Biochemist: An aspartate on a target helix faces a pair of antibody arginines at this site. The target is a TfoX/Sxy family protein from an unclassified Mesorhizobium, possibly just one domain of it.

Target sequence: MVERLRAALGQRAFTEQKMFGGTCFMLNGNMLIGTSKRGLLVRVGKAAHETAAARPHARPMEMGGRAMEGYVHVAPEGTATEADLDSWLDLALAFVETLPPKSKPAKVAKKRM

Starting antibody Fv: VH: QVQLVQSGAELKKPGSSVKVSCKASGYRLRTSIINWVKQAPGQGLEWIGRIIPAISLPHYNQDFKDKATLTVDKSTNTAYMELSSLRSEDTAVYYCARQQQAGALDWGQGTLVTVSS VL: DIQMTQSPSTLSASVGDRVTITCKASENVYNWLSWYQQKPGKAPKLLIYGASTLHTGVPSRFSGSGSGTDFTLTISSLQPDDFATYYCGQGYEDPFTFGQGTKVEVK

Computed backbone of the complex, before any changes:
Amino acid sequence: MVERLRAALGQRAFTEQKMFGGTCFMLNGNMLIGTSKRGLLVRVGKAAHETAAARPHARPMEMGGRAMEGYVHVAPEGTATEADLDSWLDLALAFVETLPPKSKPAKVAKKRM
Amino acid sequence: QVQLVQSGAELKKPGSSVKVSCKASGYRLRTSIINWVKQAPGQGLEWIGRIIPAISLPHYNQDFKDKATLTVDKSTNTAYMELSSLRSEDTAVYYCARQQQAGALDWGQGTLVTVSS
Amino acid sequence: DIQMTQSPSTLSASVGDRVTITCKASENVYNWLSWYQQKPGKAPKLLIYGASTLHTGVPSRFSGSGSGTDFTLTISSLQPDDFATYYCGQGYEDPFTFGQGTKVEVK
């Protein structure tokens, strides 16, 4: 998975951070995608959350019994092909590229106010 | 290298509709958020809404929800805005723009829509 | 809606002058503030995003400062190419909103 994400990200200025059982890919200091044995954690933002979570092999991400709004977990079946992986990466990039670089946490959900 | 190229100027009669195209080159729309902005003659800038092309999900300014319809054709890498029930107040330059960091906008060249009886 | 108010509405200046334009938001927009330059018949051009980050290819005589509700665009030494209308815009909260513009014209 890590090699597939590196290839798909290409020339973009990304960094990697080791996490529990996986790798967290960062774009301009913002979390983009996290890998694990259970699949991908994909940052899609609050606006896309409901639609993204309804896609095949996807569900809302929960951490410690709490919903992580704006994050979606994608089972390994949901990234079986390169086209499937690119689809998730495109959605994550579309959102994360709108965030301020290495700044205070962006409140994308507050854009609706 | 990245560009948004819009369709040409339109002259329309009141009550008709218009569909403005916004074609991306040098990248795929699927990795972006596309915004639409109105600028009436001699006036400031007014946000119409945005679309998330990867999931074809639009969001509208409340003032435009009954006026504008935002769509995307991923196969042609083109975003569209349709304006319905045109009135003289709809005369403006309409911009599509790629959303950048911190909500910043990178603009297409604009499309003049003139509504004249 | 977050209202953006620019000052002044019109500014007369000479080449070489230091130009300062202010933008005030009615609510906290943090650093989700951008500055644009627009010339007659042209699309707006991004100058500064994140309140203070210079967009690629923009001359270093342009700078932005501020956060929260009060923001400033500065041109350290005005050039002939800088006579234009300038807009601030917030992208923190929907709807995105813009200042009414500041026209910088020849003295």

Structural biologist: That aspartate is D90. The structures, like every shift in binding, come from computation and not measurement. H: and L: mark the heavy and light chains, target residues have no prefix, and numbering runs sequentially along each chain. Each round is compared with the working design, the best so far.

Biochemist: We begin in CDR-H3 with H:A102L and H:G103A. The alanine rests on P100 and shares a backbone hydrogen bond with T98, which the glycine grazes. Keep or drop?

Structural biologist: Drop them; predicted binding suffers badly. No reliable bound arrangement emerges. The loop may need glycine's flexibility, but either mutation could be responsible.

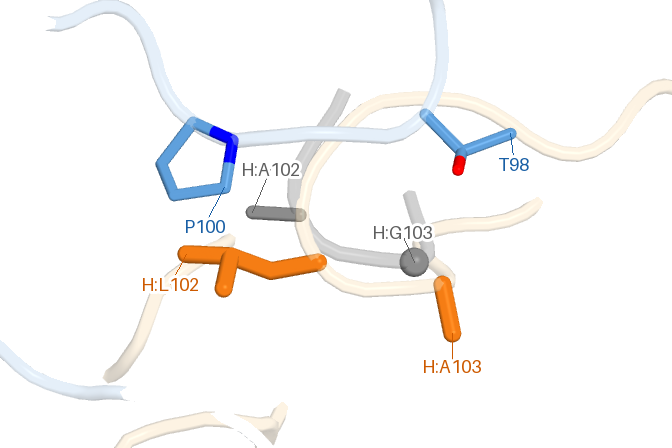
H:A102L and H:G103A near T98 and P100, with old side chains gray, new ones orange and target residues blue. These views use one predicted model apiece and draw its polar contacts as dashes; some don't hold up in repeat predictions, and the text doesn't count them.

Biochemist: In CDR-H1, H:T31 lies against D90. Is H:T31S expected to raise affinity?

Structural biologist: Yes, an increase is expected, and it joins the working design. Serine touches L93 as well as D90. Removing threonine's branching methyl may let the loop settle against the helix.

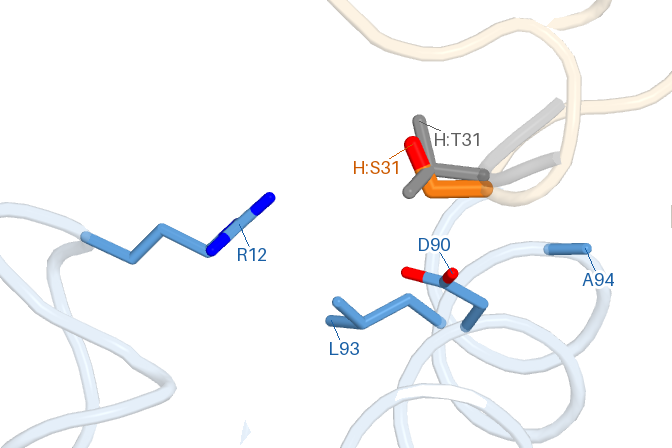
H:T31S beside R12, D90, L93 and A94.

Biochemist: H:A54 in CDR-H2 sits on L91. What is the forecast for H:A54V?

Structural biologist: Binding is predicted to be impaired, so alanine stays. Valine keeps L91 and also meets D90. Its extra methyls may crowd the helix or shield that carboxylate from water.

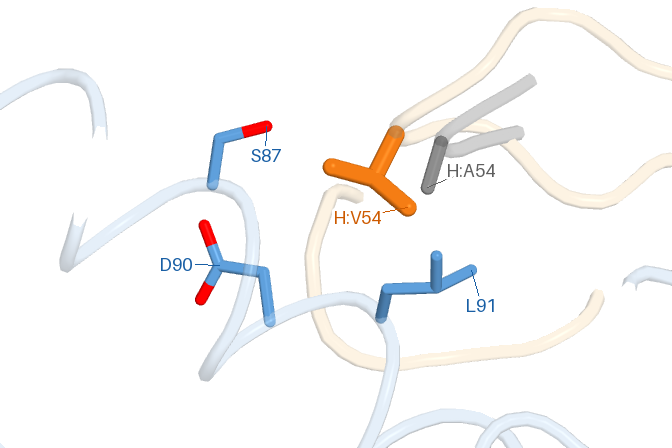
H:A54V with S87, D90 and L91.

Biochemist: Would you keep H:A54W with H:A102D? Those alanines contact L91 and the T98/P100 stretch, respectively.

Structural biologist: No, computed binding falls steeply, and the complex has no dependable geometry. Crowding at H:54 would fit the valine result, though a charge against nonpolar P100 could also be costly.

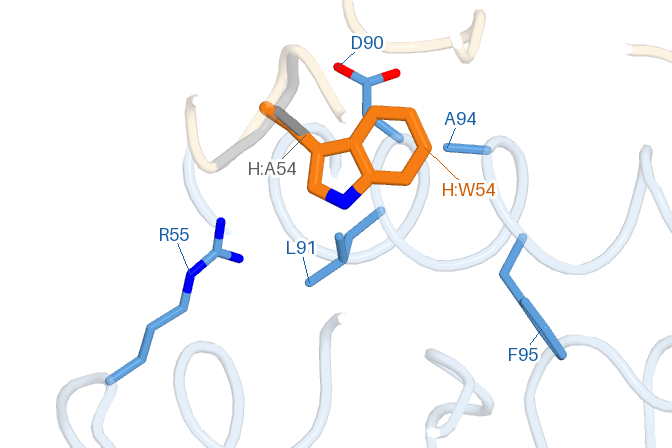
H:A54W laid onto the earlier design's pose, near R55, D90, L91, A94 and F95.

Biochemist: Is H:A102W with L:V29I predicted to increase affinity? The alanine still contacts T98 and P100, while the CDR-L1 valine has no lasting target contact.

Structural biologist: Yes, a gain is predicted, and both carry forward. Tryptophan preserves the T98 backbone bond and P100 contact and reaches V108, although L:W32 loses L99. Aromatic rings suit proline, so tryptophan is a plausible contributor. The isoleucine stays off the target, but an indirect effect is possible.

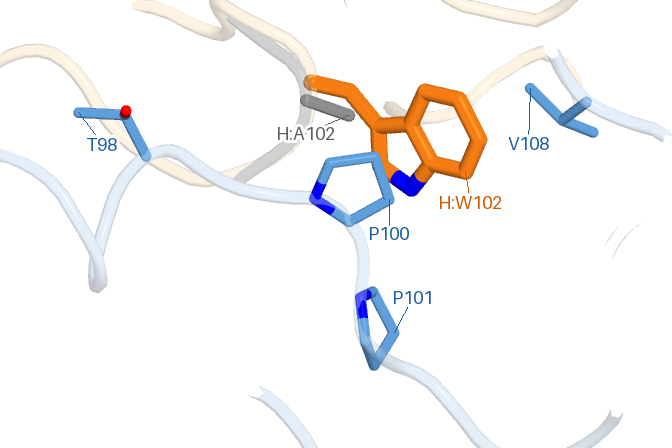
H:A102W among T98, P100, P101 and V108.

Biochemist: Give me the outlook for H:I55Y with L:G91L. The CDR-H2 isoleucine nestles among A48, T51 and L91; the CDR-L3 glycine's backbone hydrogen-bonds to K111.

Structural biologist: Binding is predicted to be much weaker, with no trustworthy placement on the target. Tyrosine may overfill the largely nonpolar patch, or leucine may distort the light-chain loop.

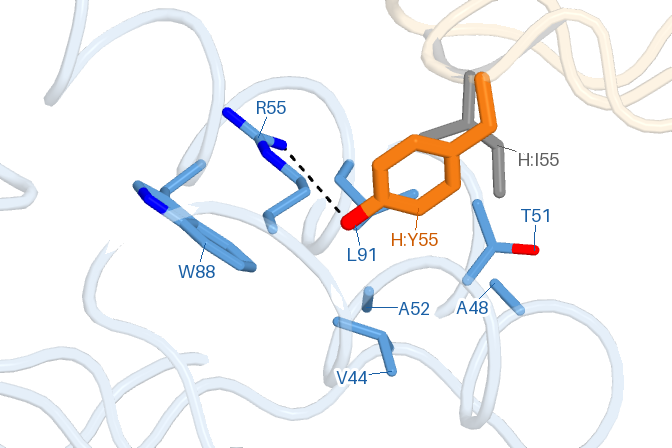
H:I55Y near A48, T51, R55 and L91.

Biochemist: H:Q100 in CDR-H3 only brushes E97 and T98. Keep or drop H:Q100K?

Structural biologist: Either way; predicted binding hardly shifts, and glutamine remains. Lysine brushes the same residues without forming a salt bridge. Merely placing a positive charge near E97 seems insufficient.

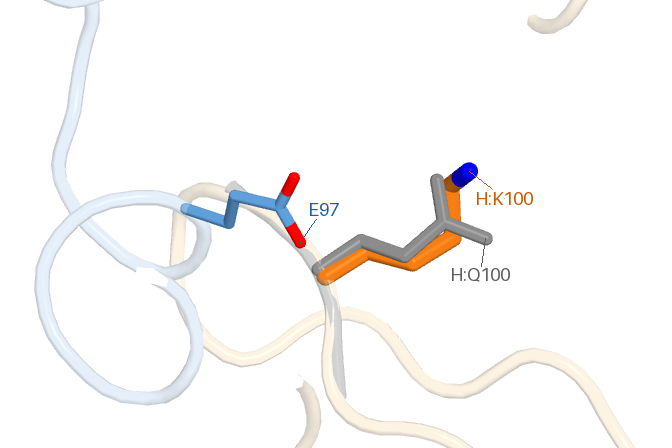
H:Q100K near E97.

Biochemist: H:S31 contacts D90 and L93. Is tighter binding expected from H:S31R?

Structural biologist: No real change is expected, so serine stays. Arginine retains those contacts and forms salt bridges to D86 and D90. H:R28 also gains a bridge to D86, and H:Q101 reaches L99. However, the new arginine approaches positively charged R12, and repulsion may cancel the gains.

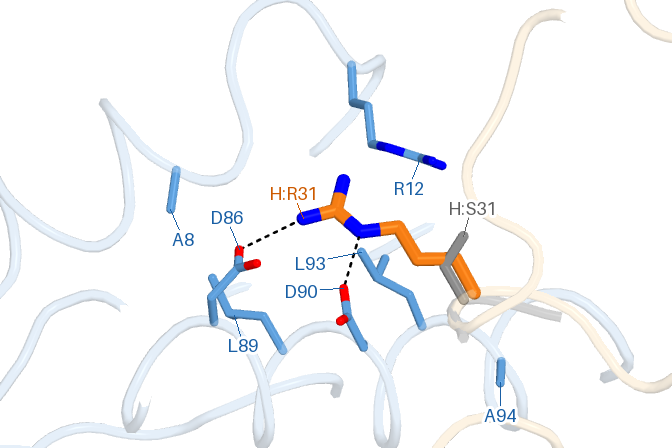
H:S31R among R12, D86, D90 and L93.

Biochemist: L:Y92 in CDR-L3 leans on K111. How should L:Y92F compare?

Structural biologist: Modelled binding is comparable, and we retain tyrosine. Phenylalanine leans on K111 too, suggesting that the ring supplies the contact and the hydroxyl adds little.

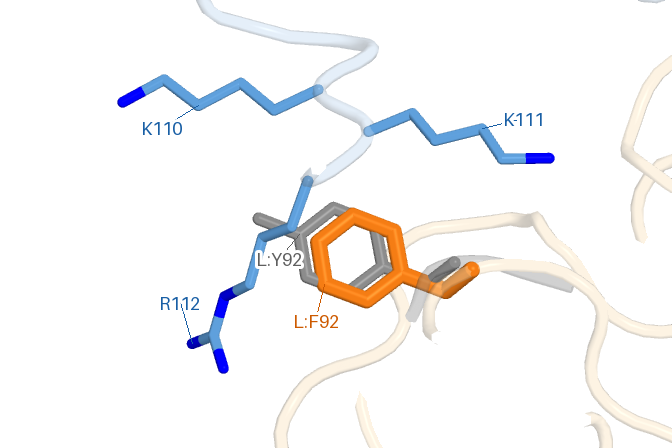
L:Y92F alongside K110, K111 and R112.

Biochemist: H:L57 in CDR-H2 skims A47, A48 and T51. Would you keep H:L57Y?

Structural biologist: Drop it; modelled binding deteriorates sharply, and the docking becomes uncertain. Such faint contacts don't explain so large an effect. Perhaps the rigid ring fits poorly or disturbs the loop.

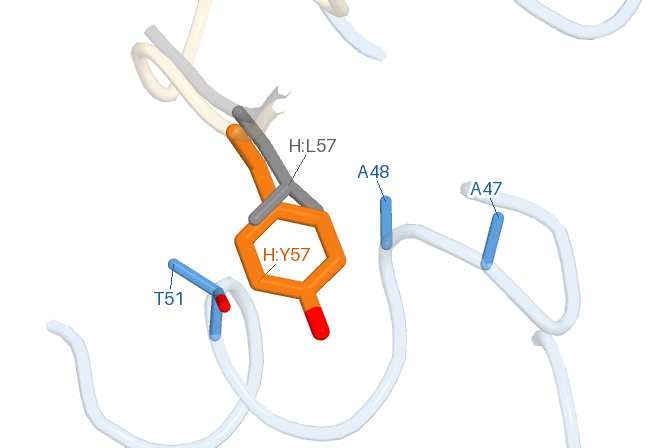
H:L57Y near A47, A48 and T51.

Biochemist: Is affinity expected to rise with H:R28Y and H:S31L? In CDR-H1, the arginine forms a salt bridge with D90, and the serine touches D90 and L93.

Structural biologist: No, a decrease is expected. Leucine keeps serine's partners, but tyrosine makes no lasting contact. H:I33 picks up T98, while H:Q101 loses a backbone hydrogen bond to E97. The missing salt bridge is a reasonable suspect, though neither mutation is tested alone.

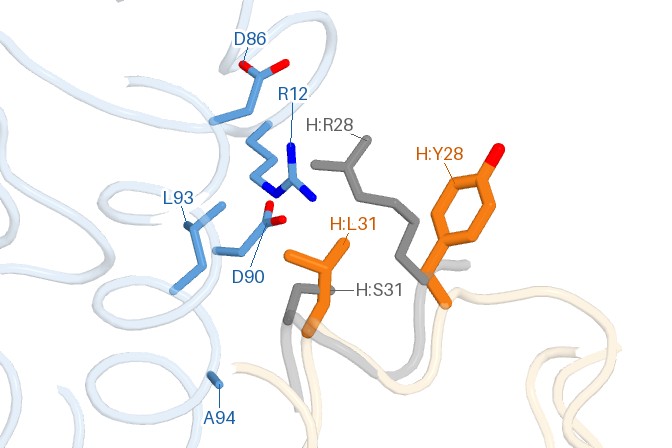
H:S31L and H:R28Y near R12, D86, D90 and L93.

Biochemist: L:W32 in CDR-L1 lies against P100 and K111, and L:Y92 against K111. What is the prediction for L:W32I with L:Y92Q?

Structural biologist: Computed binding is severely impaired. Neither replacement holds on to the target, and H:R28 ends up near the like charge of R12. Broad rings probably cover proline and lysine's hydrocarbon stem better than these smaller side chains.

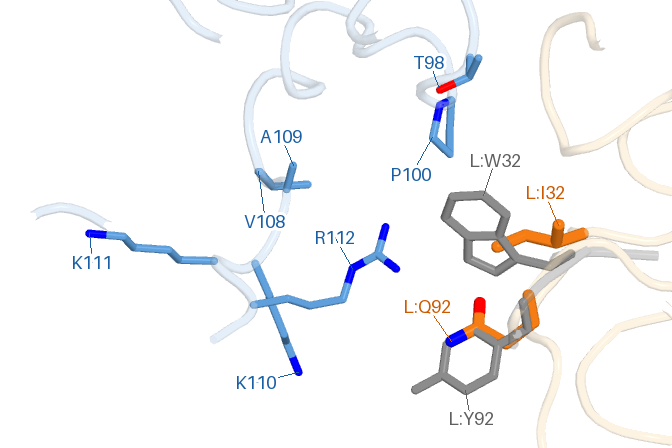
L:W32I and L:Y92Q near P100 and the stretch from V108 to R112.

Biochemist: Keep or drop H:R28K with H:W102Y? The arginine pairs with D90; the tryptophan contacts P100 and V108, with its backbone bonded to T98.

Structural biologist: Drop them; predicted binding weakens. Lysine still bridges to D90, and tyrosine retains T98 and P100, but the V108 contact and the bond from H:Q101 to E97 disappear. The smaller ring may cover too little, or lysine may pair less well than arginine.

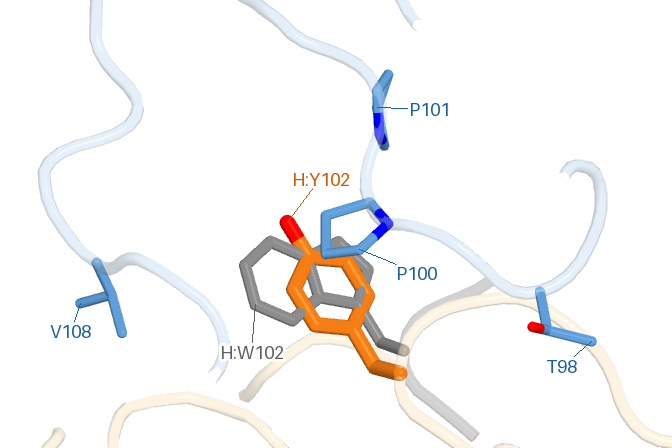
H:W102Y with T98, P100, P101 and V108.

Biochemist: Is L:W32F with L:Y92W expected to strengthen binding? Both current rings contact K111, and L:W32 also covers P100.

Structural biologist: No, a large decrease is expected. Phenylalanine keeps P100, but neither new ring holds K111. Aromatic character alone seems inadequate; size and shape probably matter at one or both positions.

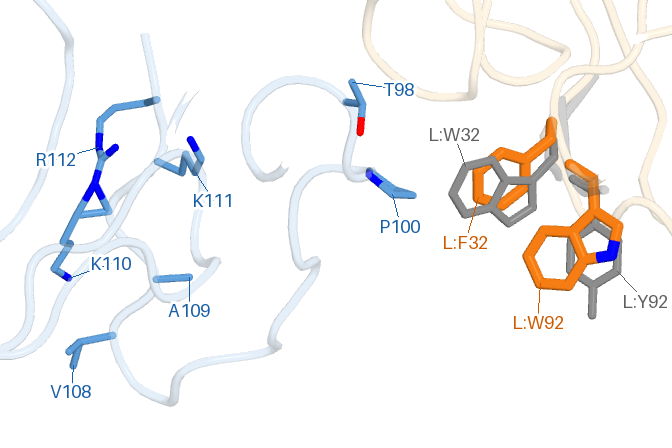
L:W32F and L:Y92W near P100, V108 and K111.

Biochemist: Assess H:R30E with L:E93Y. The CDR-H1 arginine lies against D90 and forms a salt bridge with it; the CDR-L3 glutamate pairs with R112.

Structural biologist: Predicted binding is far poorer, and no convincing complex forms. Both mutations remove a charge pair, and glutamate would probably repel D90. Their shares of the loss can't be separated.

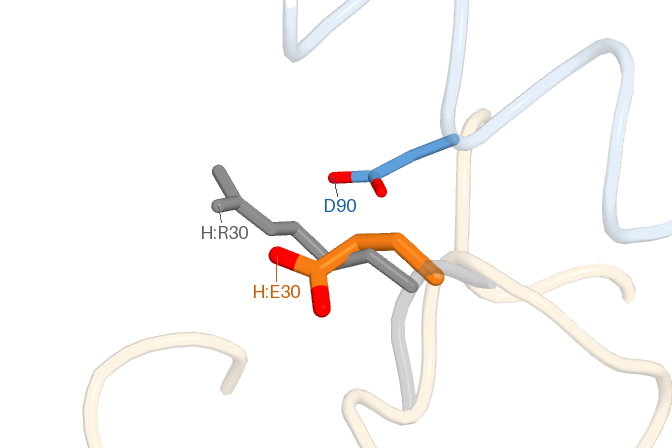
H:R30E laid onto the earlier design's pose, beside D90.

Biochemist: Would you keep H:L57M with H:G103T? The leucine lightly touches A47, A48 and T51, and the glycine just reaches T98.

Structural biologist: No, computed binding drops heavily, leaving the antibody's position unresolved. Both sites also figure in earlier large losses. Altered loop shape is conceivable, but these marginal contacts don't reveal the cause.

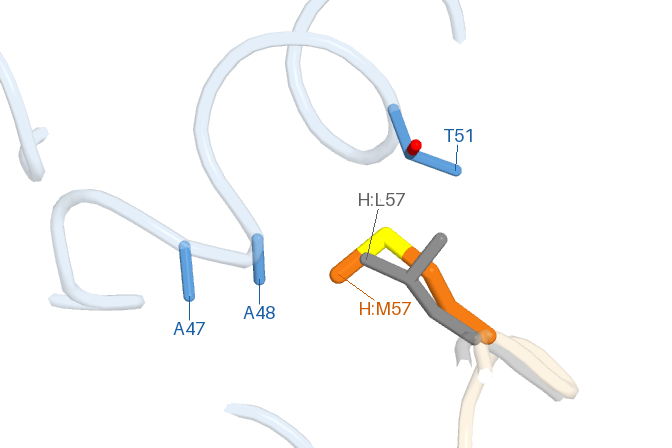
H:L57M near A47, A48 and T51.

Biochemist: H:Q99 in CDR-H3 rests on T98, and L:F96 in CDR-L3 grazes K111. Are H:Q99M and L:F96L expected to increase affinity?

Structural biologist: Yes, an increase is expected, and both enter the working design. Methionine stays on T98, while leucine has no persistent target contact. With no new partner, the contacts don't explain the gain. Methionine may suit threonine's methyl better than a polar amide does, or leucine may help the loops fit together.

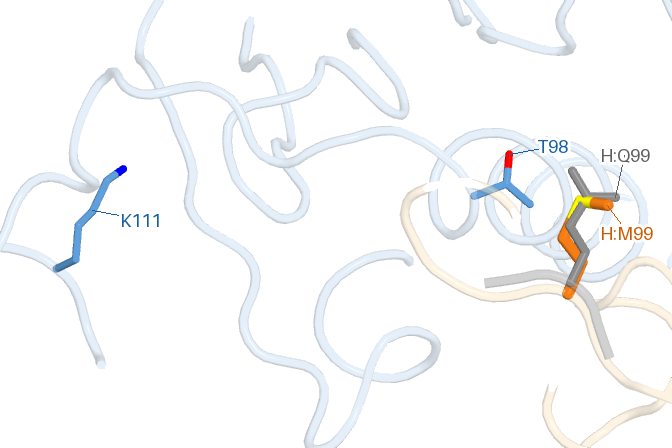
H:Q99M with T98 and K111.

Biochemist: Which design comes out best overall?

Structural biologist: That one, carrying H:T31S, H:Q99M, H:A102W, L:V29I and L:F96L. It is predicted to bind far better than the start, with a confidently modelled interface.

Its sequence: VH: QVQLVQSGAELKKPGSSVKVSCKASGYRLRSSIINWVKQAPGQGLEWIGRIIPAISLPHYNQDFKDKATLTVDKSTNTAYMELSSLRSEDTAVYYCARMQQWGALDWGQGTLVTVSS VL: DIQMTQSPSTLSASVGDRVTITCKASENIYNWLSWYQQKPGKAPKLLIYGASTLHTGVPSRFSGSGSGTDFTLTISSLQPDDFATYYCGQGYEDPLTFGQGTKVEVK

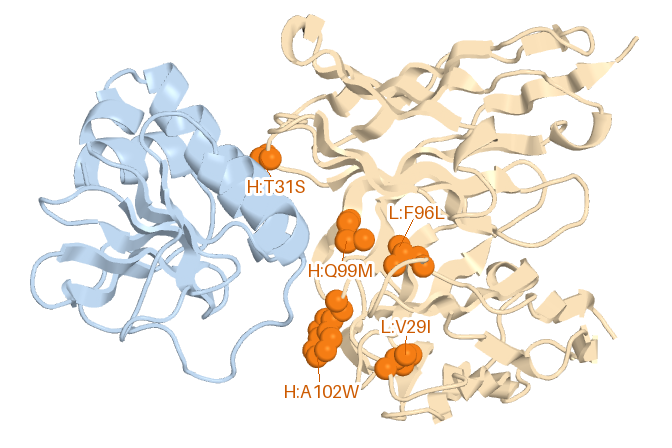
The whole final complex, target pale blue and binder pale orange, with side chains that differ from the start as orange spheres.

Biochemist: So what does this target want from a binder?

Structural biologist: The predictions favor positive charge at D90, supplied by H:R28 and H:R30, with serine at H:31 against D90 and L93. Nearby, H:Y27 hydrogen-bonds to R12 and E97. The helical surface takes aliphatic side chains: H:I33 on A94, a small H:A54 on L91, and H:I55 among A48, T51 and L91.

Further along, H:M99 rests on T98, and the backbones of H:Q101 and H:W102 bond to E97 and T98. Tryptophan is favored against the prolines, with H:W102 on P100 and P101 and L:W32 on P100. Contacts with V108, K111 and R112 are less certain, as they aren't among the final model's firm ones, although tyrosine or phenylalanine remains the safer choice at L:92.

The predictions argue against enlarging H:A54 or putting tyrosine at H:57, and show no benefit from extra positive charge at H:31 or H:100. On evidence from paired mutations only, they also discourage losing the arginines at D90, shrinking either tryptophan, putting a ring at H:55, or replacing H:G103 or L:G91.